# An antibody Fv against a bacterial TfoX/Sxy family protein

The starting design was an antibody Fv modelled against a bacterial TfoX/Sxy family protein, with VH supplying most of the interface. All structures and binding effects described here were predicted by computation, and none was measured in a laboratory.

Target sequence: MTEDEVLIERIRPLLEGRAGFSEKKMFGGVCFLINGNMCLGTWKGSLIVRLGKDKHEETLARPHTQPANITGRVMKGWALVEPAGLESERDLKTWVGEAATFAESLPPK

Starting design: VH: QVQLVQSGAEVKKPGASVKVSCKAFGYNITDSELHWVRQAPGQGLEWVGWIDFLEDWRRYAQKFQGRVTMTRDTSISTAYMELSRLRSDDTAVYYCARESTHIGDIALDYWGQGTMVTVSS VL: DIQMTQSPSSVSASVGDRVTIACQASQSIRNYLNWYQQRPGKAPQLLIYKASNLESGVPSRFSGSGSGTDFTLTINSLQPEDFATYYCQQDYGYPLTFGGGTKLEIK

Structure prediction before any mutation:
């Protein structure tokens, strides 16, 4: 299994029971969606999360976290969490839960 | 069957713009990013950028920043690449290509037939 | 940017020959390497993904190997339809970059 496949299998059980859950292959990994809105995804063993613009600086202050720049620019409201920040299931659950809560707050697509 | 069909050849003068279209058949276009790659006559392949059909995100190779715009119209399953301020060295075949559905790679599994863009005075 | 260097730039071979094409990355790209075949006047076609996996429909005479910086495409028992240009491409990072190509010509 690739590192993305391992991470995908850890995430899916945390999200699949939520209303509006879906997933799509994107950027060489998987993107998980809530009501058609991107919630979080995998990138070469890292996690890309959407916690929103209001929390952008707070999010980037967390350990093992960098700005996400898949588009070639800093994506305000998005962050990349390195594998070291995902080692514990507790940390992963925290990231996934926060991202899901944010995605649930958005208008459905 | 997955198929990408591009608009026809274009001849342009330096300084003009060109807009190439790419229509997708046989898959849901929101499931994969679409890439643009060009090939000058007798030369190799050069990546131009990608667009997604879900969030309408884009990434361009640095040399095209400020001159390329990638757009899409999901209602007709079509992507567009517009290149402005054309120069003679923009003469190339422009391909659209679908990002593969394999996990763990960003290979380009289906390609359009190519659109020749010729820039000459 | 990650530079991809292919060698040789061209090779002449006969039907039935075994040909090996090399591709070298300017930094480690682990196994994030894909191979394409381009016949004259046609779009490229994906052959190999993740360094060694055959794309569906590609004949088993094609194989890929390598990791890190050094990669190889091997074609066993060349057929007339294999005379084309071959490109490697890394997908470790953006921008996606291609090797300069290896033109395989009939001897």
């Amino acid at each position: 299994m690739t590192e993305d496949e391992v991470l995908i299998e850890r995430i899916r059980p945390l999200l699949e029971g939520r209303a509006g859950f879906s997933e799509k292959k994107m950027f060489g990994g998987v993107c998980f969606l809530i009501n058609g809105n991107m919630c979080l995804g995998t990138w070469k063993g890292s996690l890309i999360v959407r916690l929103g613009k209001d929390k952008h600086e707070e999010t980037l202050a967390r350990p093992h976290t960098q700005p996400a720049n898949i588009t070639g620019r800093v994506m305000k409201g998005w962050a990349l969490v390195e594998p070291a920040g995902l080692e514990s299931e507790r940390d992963l659950k925290t990231w996934v839960g926060e991202a899901a809560t944010f995605a649930e707050s958005l208008p459905p697509k | 069957q997955v198929q990408l069909v591009q608009s026809g050849a274009e001849v342009k003068k330096p300084g003009a713009s060109v807009k190439v279209s790419c229509k997708a058949f046989g898959y849901n276009i929101t499931d994969s990013e679409l890439h643009w790659v060009r090939q000058a006559p007798g030369q190799g392949l050069e990546w131009v950028g990608w667009i997604d059909f879900l969030e309408d995100w884009r990434r361009y190779a640095q040399k095209f920043q400020g001159r390329v715009t990638m757009t899409r119209d999901t209602s007709i399953s079509t992507a567009y690449m517009e290149l402005s301020r054309l120069r003679s060295d923009d003469t190339a075949v422009y391909y659209c290509a679908r990002e593969s559905t394999h996990i763990g790679d960003i290979a380009l599994d289906y390609w359009g037939q190519g659109t020749m863009v010729t820039v000459s005075s | 940017d990650i530079q991809m260097t292919q060698s040789p730039s061209s090779v002449s071979a006969s039907v039935g020959d075994r040909v090996t094409i090399a591709c070298q990355a300017s930094q480690s790209i682990r196994n994030y390497l894909n191979w394409y075949q381009q016949r004259p006047g046609k779009a490229p076609q994906l052959l190999i993904y993740k360094a060694s996996n055959l794309e569906s429909g590609v004949p088993s005479r094609f194989s890929g190997s390598g990791s890190g910086t050094d990669f190889t495409l091997t074609i066993n028992s060349l057929q007339p339809e294999d005379f084309a240009t071959y490109y490697c491409q890394q997908d470790y990072g953006y921008p996606l970059t291609f090797g300069g190509g290896t033109k395989l010509e009939i001897k």

Residues are numbered sequentially along each chain, and binder positions are labelled VH or VL. All three VH CDRs converged on target Phe27, a loop residue. CDR-H2 also covered target Met26, Met38, Met75 and Trp78, while acidic VH side chains paired with target Lys24, Lys25 and Lys109. VL reached target Glu3, Trp43 and Lys44.

## CDR-H2 and the VL contacts

Step 1 introduced VH p.Leu54Arg, and predicted affinity was conserved. In CDR-H2, leucine had rested against target Met26 and Met38, whereas arginine lay against Lys24 and Met26. Its aliphatic stem probably replaced enough of the leucine surface to break even. The starting design remained the running best.

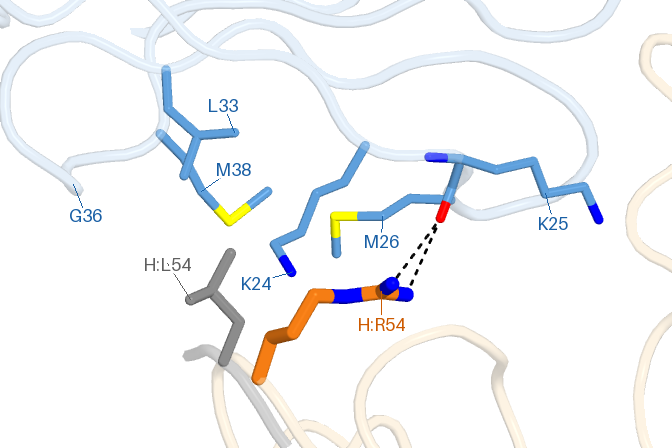
VH p.Leu54Arg is shown with the old side chain in gray, the new one in orange, and target residues including Lys24, Met26 and Met38 in blue. These views use one predicted model apiece and draw its polar contacts as dashes; some don't hold up in repeat predictions, and the text doesn't count them.

In step 2, the VL p.Asp91Tyr variant was predicted to engage the target less strongly than the running best did. The backbone of this CDR-L3 aspartate had hydrogen-bonded to target Lys44, but tyrosine made no lasting contact, and VH Glu99 and Ile106 lost their hold on target Phe27. The bulky ring may have disturbed the neighbouring loops, and it was not kept.

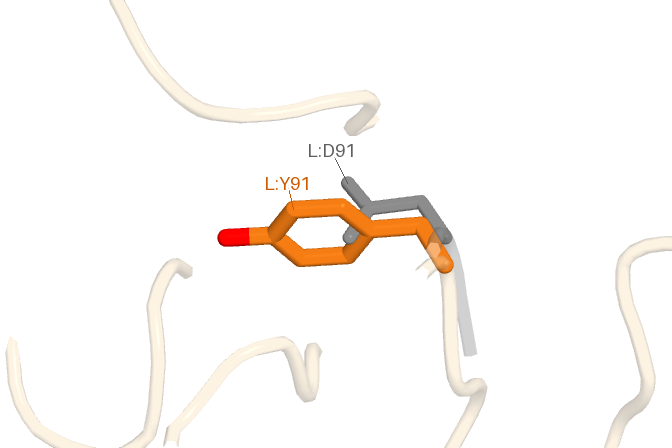
VL p.Asp91Tyr is shown with no target residue near enough to draw.

For VL p.Arg30Tyr, in step 3, the computed strength of binding persisted. The CDR-L1 salt bridge to target Glu3, a helix residue, disappeared, and tyrosine found no steady partner. That ion pair apparently contributed little, as is common where water competes for the charges. The arginine stayed.

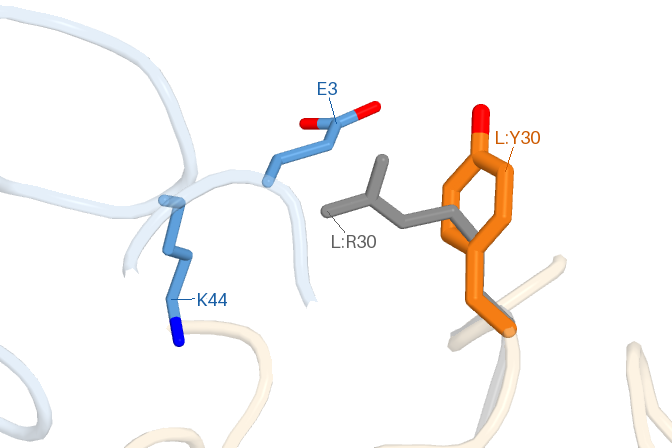
VL p.Arg30Tyr is shown with target Glu3 and Lys44.

## CDR-H3 and the hydrophobic patch

Step 4 placed VH p.Thr101Asn in CDR-H3 and left the expected affinity about the same. Both side chains only grazed target Lys25, so exchanging one small polar group for another altered little. The swap was not carried forward.

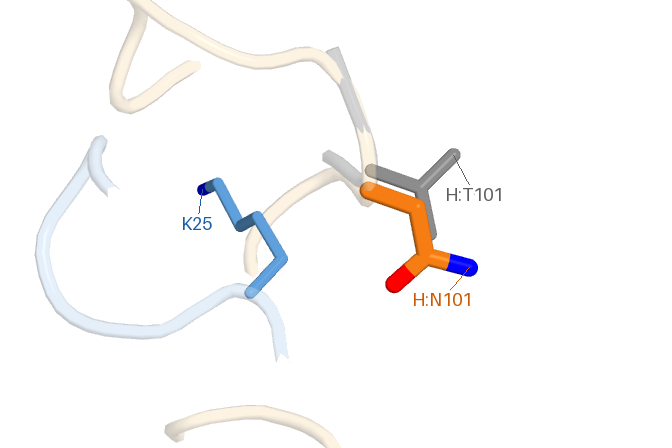
VH p.Thr101Asn is shown beside target Lys25.

The VH p.Trp57Val variant of step 5 was modelled as engaging the target far less strongly than the running best did, and was set aside. The CDR-H2 indole had spanned target Phe27, Met38, Thr71, Met75 and Trp78. With valine, the complex could not be placed reliably, so no new contacts could be read. A small branched side chain presumably could not cover a surface whose methionines and rings suited a broad aromatic partner.

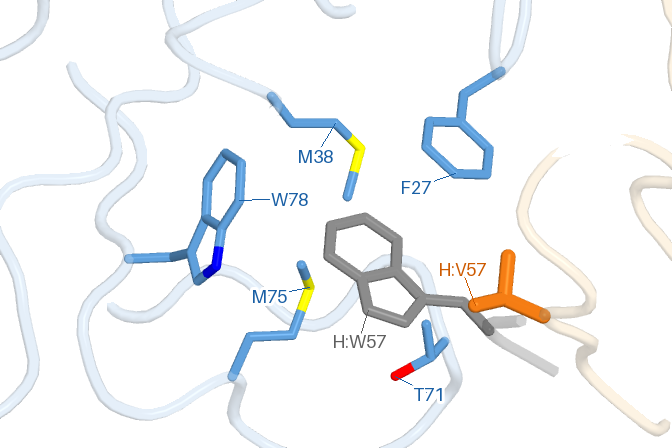
VH p.Trp57Val is shown among target Phe27, Met38, Thr71, Met75 and Trp78.

With VH p.Ile106Val, in step 6, predicted binding strength held steady. The CDR-H3 isoleucine had leaned on target Phe27 and Trp43, while valine merely brushed Phe27 and Gly28. The packing supplied by the extra carbon seemed dispensable, and the running best was unchanged.

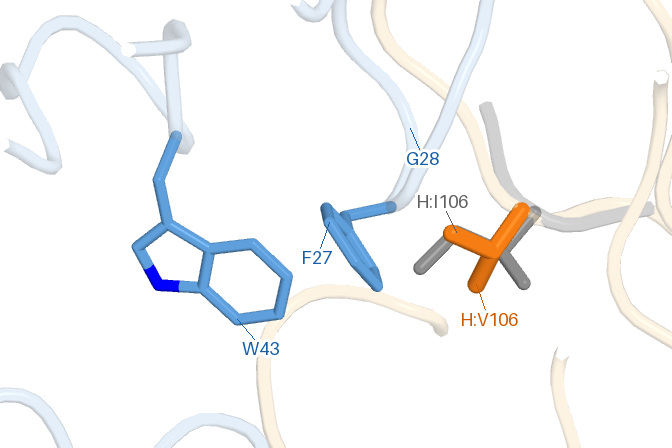
VH p.Ile106Val is shown with target Phe27, Gly28 and Trp43.

Introduced in step 7, VH p.Asp105Glu also conserved the computed affinity and was not adopted. This CDR-H3 position hydrogen-bonded to target Lys25 through its backbone, which either acid could do. Two nearby contacts were lost without evident cost: the bond from VH Glu99 to the target Phe27 backbone, and the packing of VH Ile103 against target Lys25.

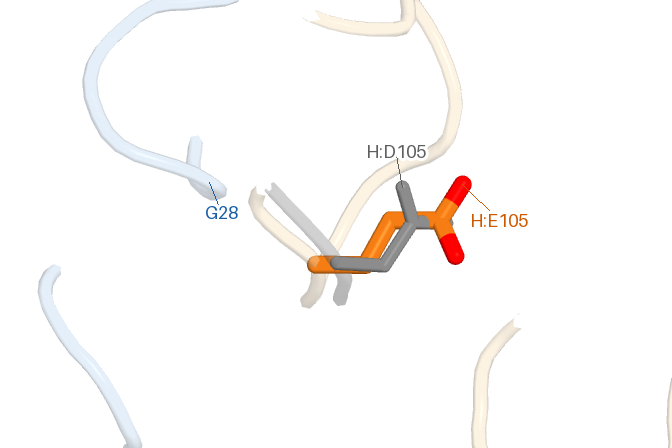
VH p.Asp105Glu is shown beside target Gly28.

## Around target Phe27 and Gly28

In step 8, the VH p.Glu33Pro variant was predicted to engage the target more strongly than the running best did, and took its place. In CDR-H1, proline preserved the packing against target Met26 and Phe27 but gave up glutamate's hydrogen bond to the Phe27 backbone. Elsewhere, VH Asp52 came against target Phe27, and VH Glu55 gained a bond to the target Met38 backbone and a salt bridge to target Arg50. VH Glu99 lost its bond to the target Gly28 backbone. A rigid, nonpolar ring probably suited these hydrophobic neighbours better than a carboxylate did, and may have helped CDR-H2 settle.

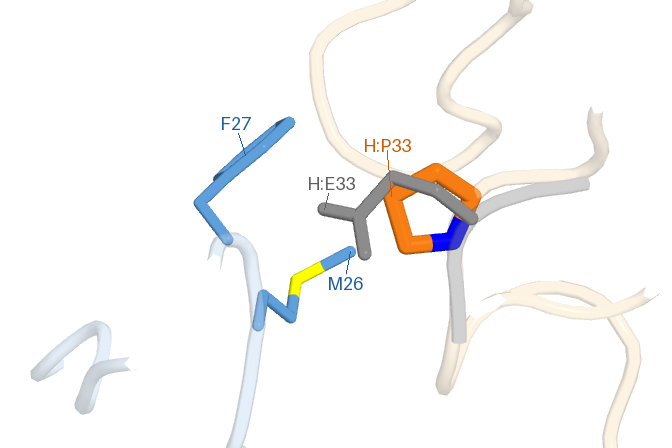
VH p.Glu33Pro is shown with target Met26 and Phe27.

When step 9 added VH p.Asp105Ser, the modelled strength of binding grew, and the swap joined VH Pro33 in the running best. By then the aspartate only skimmed target Gly28, and serine did the same, so the contacts did not explain the gain. Since glutamate had made no difference earlier, removal of the negative charge was one possible cause.

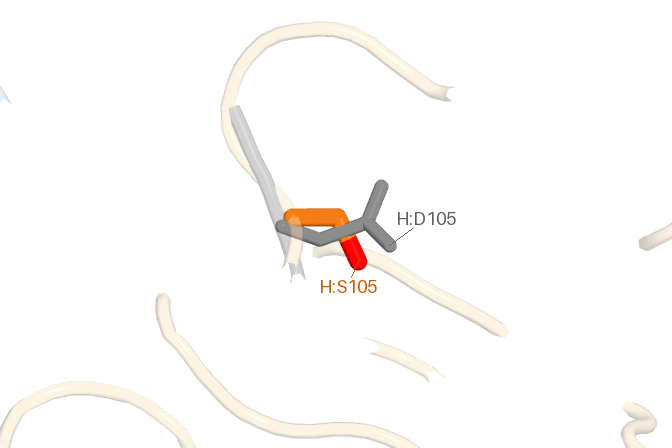
VH p.Asp105Ser is shown with no target residue within drawing range.

## Charged side chains across the interface

Step 10 introduced VH p.Arg59Val, and predicted affinity was severely compromised. The CDR-H2 arginine had hydrogen-bonded to the backbone of target Asn69 and Ile70 while lying against Thr71 in the same loop. Valine kept only the Thr71 contact. The loop appeared to need a long hydrogen-bond donor that could reach its carbonyls, and arginine was retained.

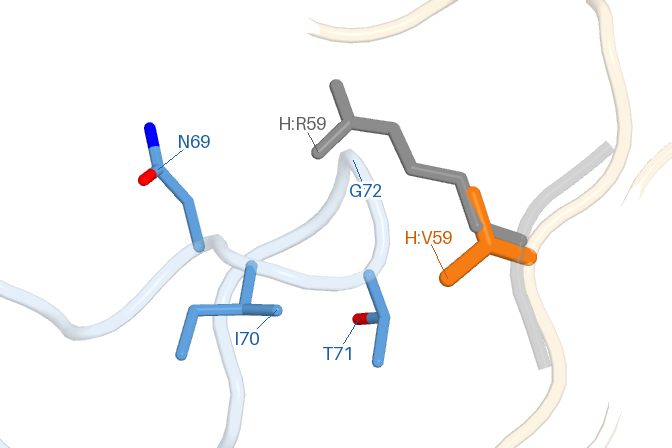
VH p.Arg59Val is shown with target Asn69, Ile70, Thr71 and Gly72.

The VL p.Asp91Thr variant of step 11 was expected to engage the target less strongly than the running best did, and was dropped. The backbone hydrogen bond to target Lys44 gave way to a glancing contact. Both a small and a large replacement had now lost this bond, so bulk alone was an unlikely cause. Aspartate may have positioned the loop or attracted the lysine.

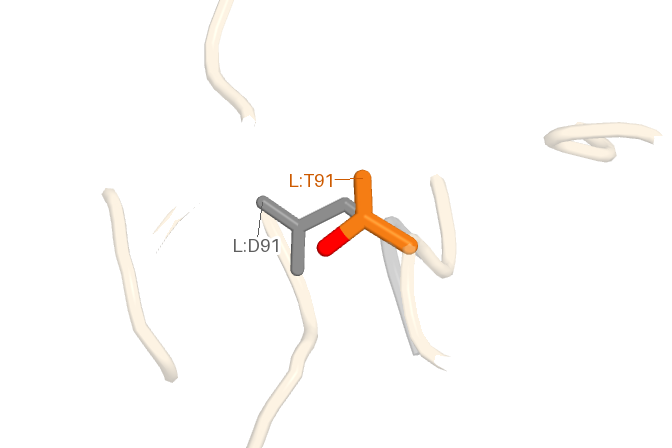
VL p.Asp91Thr is shown without target residues, none being close enough.

For VH p.Glu99Phe, in step 12, computed binding strength shrank sharply, and glutamate stayed. The CDR-H3 residue traded a hydrogen bond to the target Phe27 backbone for packing against that residue, and VH Thr101 slipped off target Lys25. The same bond had vanished harmlessly in steps 1 and 7, so the penalty more likely came from removing the charge or crowding a polar site with a large ring.

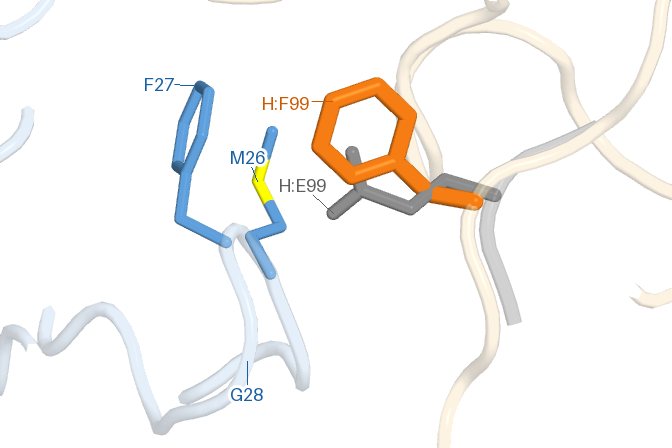
VH p.Glu99Phe is shown with target Met26, Phe27 and Gly28.

Introduced in step 13, VH p.Glu55Lys gave a greatly compromised affinity in the prediction and was discarded. The CDR-H2 glutamate had formed salt bridges with target Arg50 and Lys109, besides touching target Met38 and bonding to its backbone. Lysine lost these contacts and put a positive charge near target Lys109. Repulsion in place of attraction was the likely explanation.

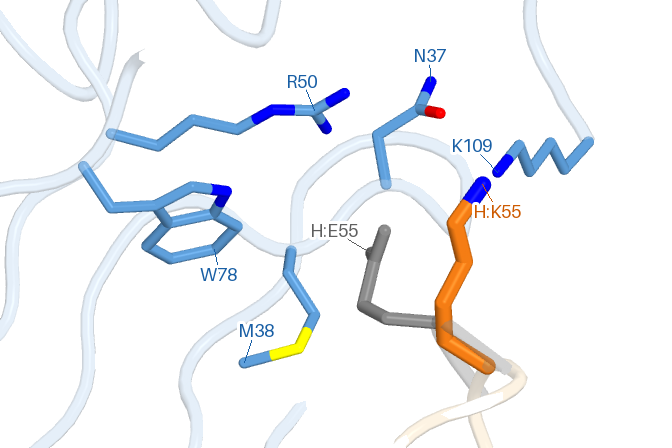
VH p.Glu55Lys is shown with target residues including Met38, Arg50 and Lys109.

## Target Met26 and the N-terminal helix

In step 14, the VH p.Asp52Leu variant was predicted to engage the target more strongly than the running best did, and the swap was carried forward. The CDR-H2 aspartate had touched only target Phe27, whereas leucine covered Met26 as well. VH Trp50, Leu54 and Arg59 gained packing against target Thr71, Lys24 and Gly72, respectively, although VH Pro33, Glu55 and Trp57 gave up some contact. As at VH position 33, replacing an acid with a nonpolar group probably lowered the cost of excluding water from this surface.

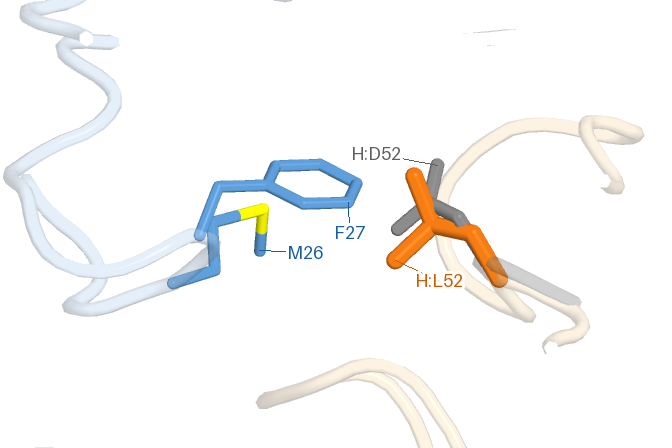
VH p.Asp52Leu is shown beside target Met26 and Phe27.

For VH p.Ile103Asn, in step 15, the expected strength of binding shrank. The CDR-H3 isoleucine had lain between Glu5 and Ile8 of the target helix and the target strand residues Lys25 and Gly29. Asparagine offered only a hydrogen bond to target Glu5. Even with new hydrogen bonds elsewhere, this apparently did not repay the lost packing, and isoleucine was kept.

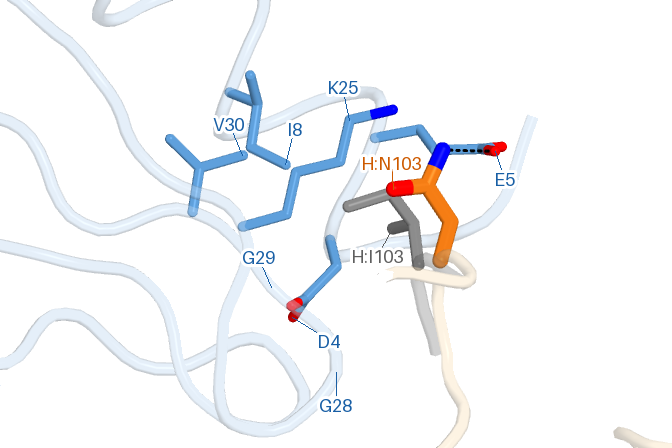
VH p.Ile103Asn is shown with target residues including Glu5, Ile8, Lys25 and Gly29.

Step 16 introduced VL p.Tyr32Phe, and modelled affinity was conserved. The CDR-L1 tyrosine had rested on target Lys44, which phenylalanine scarcely reached, while VH Glu55 regained its salt bridge to target Arg50. The hydroxyl seemed to matter little overall, and the swap was not taken up.

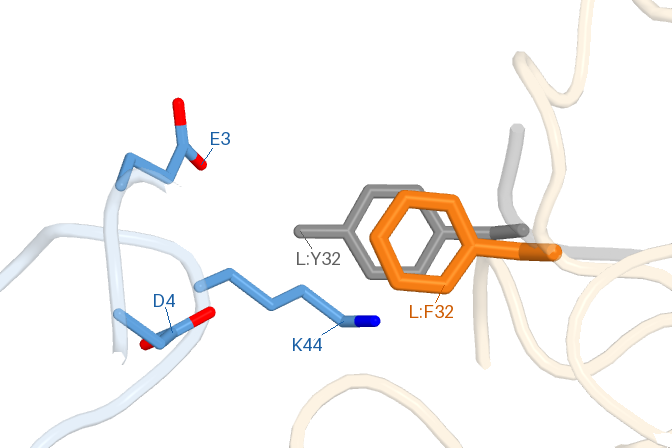
VL p.Tyr32Phe is shown with target Glu3, Asp4 and Lys44.

## The interface as a whole

The best design of the series carried VH p.Glu33Pro/p.Asp52Leu/p.Asp105Ser with VL unchanged, and its predicted binding was far better than that of the starting design.

Final design: VH: QVQLVQSGAEVKKPGASVKVSCKAFGYNITDSPLHWVRQAPGQGLEWVGWILFLEDWRRYAQKFQGRVTMTRDTSISTAYMELSRLRSDDTAVYYCARESTHIGSIALDYWGQGTMVTVSS VL: DIQMTQSPSSVSASVGDRVTIACQASQSIRNYLNWYQQRPGKAPQLLIYKASNLESGVPSRFSGSGSGTDFTLTINSLQPEDFATYYCQQDYGYPLTFGGGTKLEIK

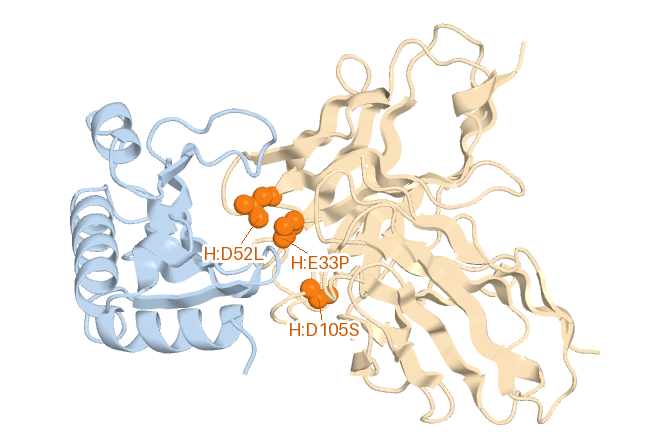
The whole final complex is shown with the target in pale blue, the binder in pale orange, and side chains that differ from the start as orange spheres.

The predictions favored a nonpolar cover for target Met26 and Phe27, with proline at VH 33 and leucine at VH 52. They also favored a broad aromatic at VH 57 and a hydrophobic side chain at VH 103. Around these, the preferred charged residues were arginine at VH 59 for the target loop backbone, glutamate at VH 55 facing target Lys109, glutamate at VH 99 by the target Phe27 backbone, and aspartate at VL 91 near target Lys44. Serine was preferred to aspartate at VH 105, while VH 54, 101 and 106 and VL 30 and 32 each tolerated the one swap tried.

The predictions disfavored acids pressed against the target's hydrophobic side chains, a positive charge facing target Lys109, short replacements at VH 57 or 59, and bulky rings at VH 99 or VL 91.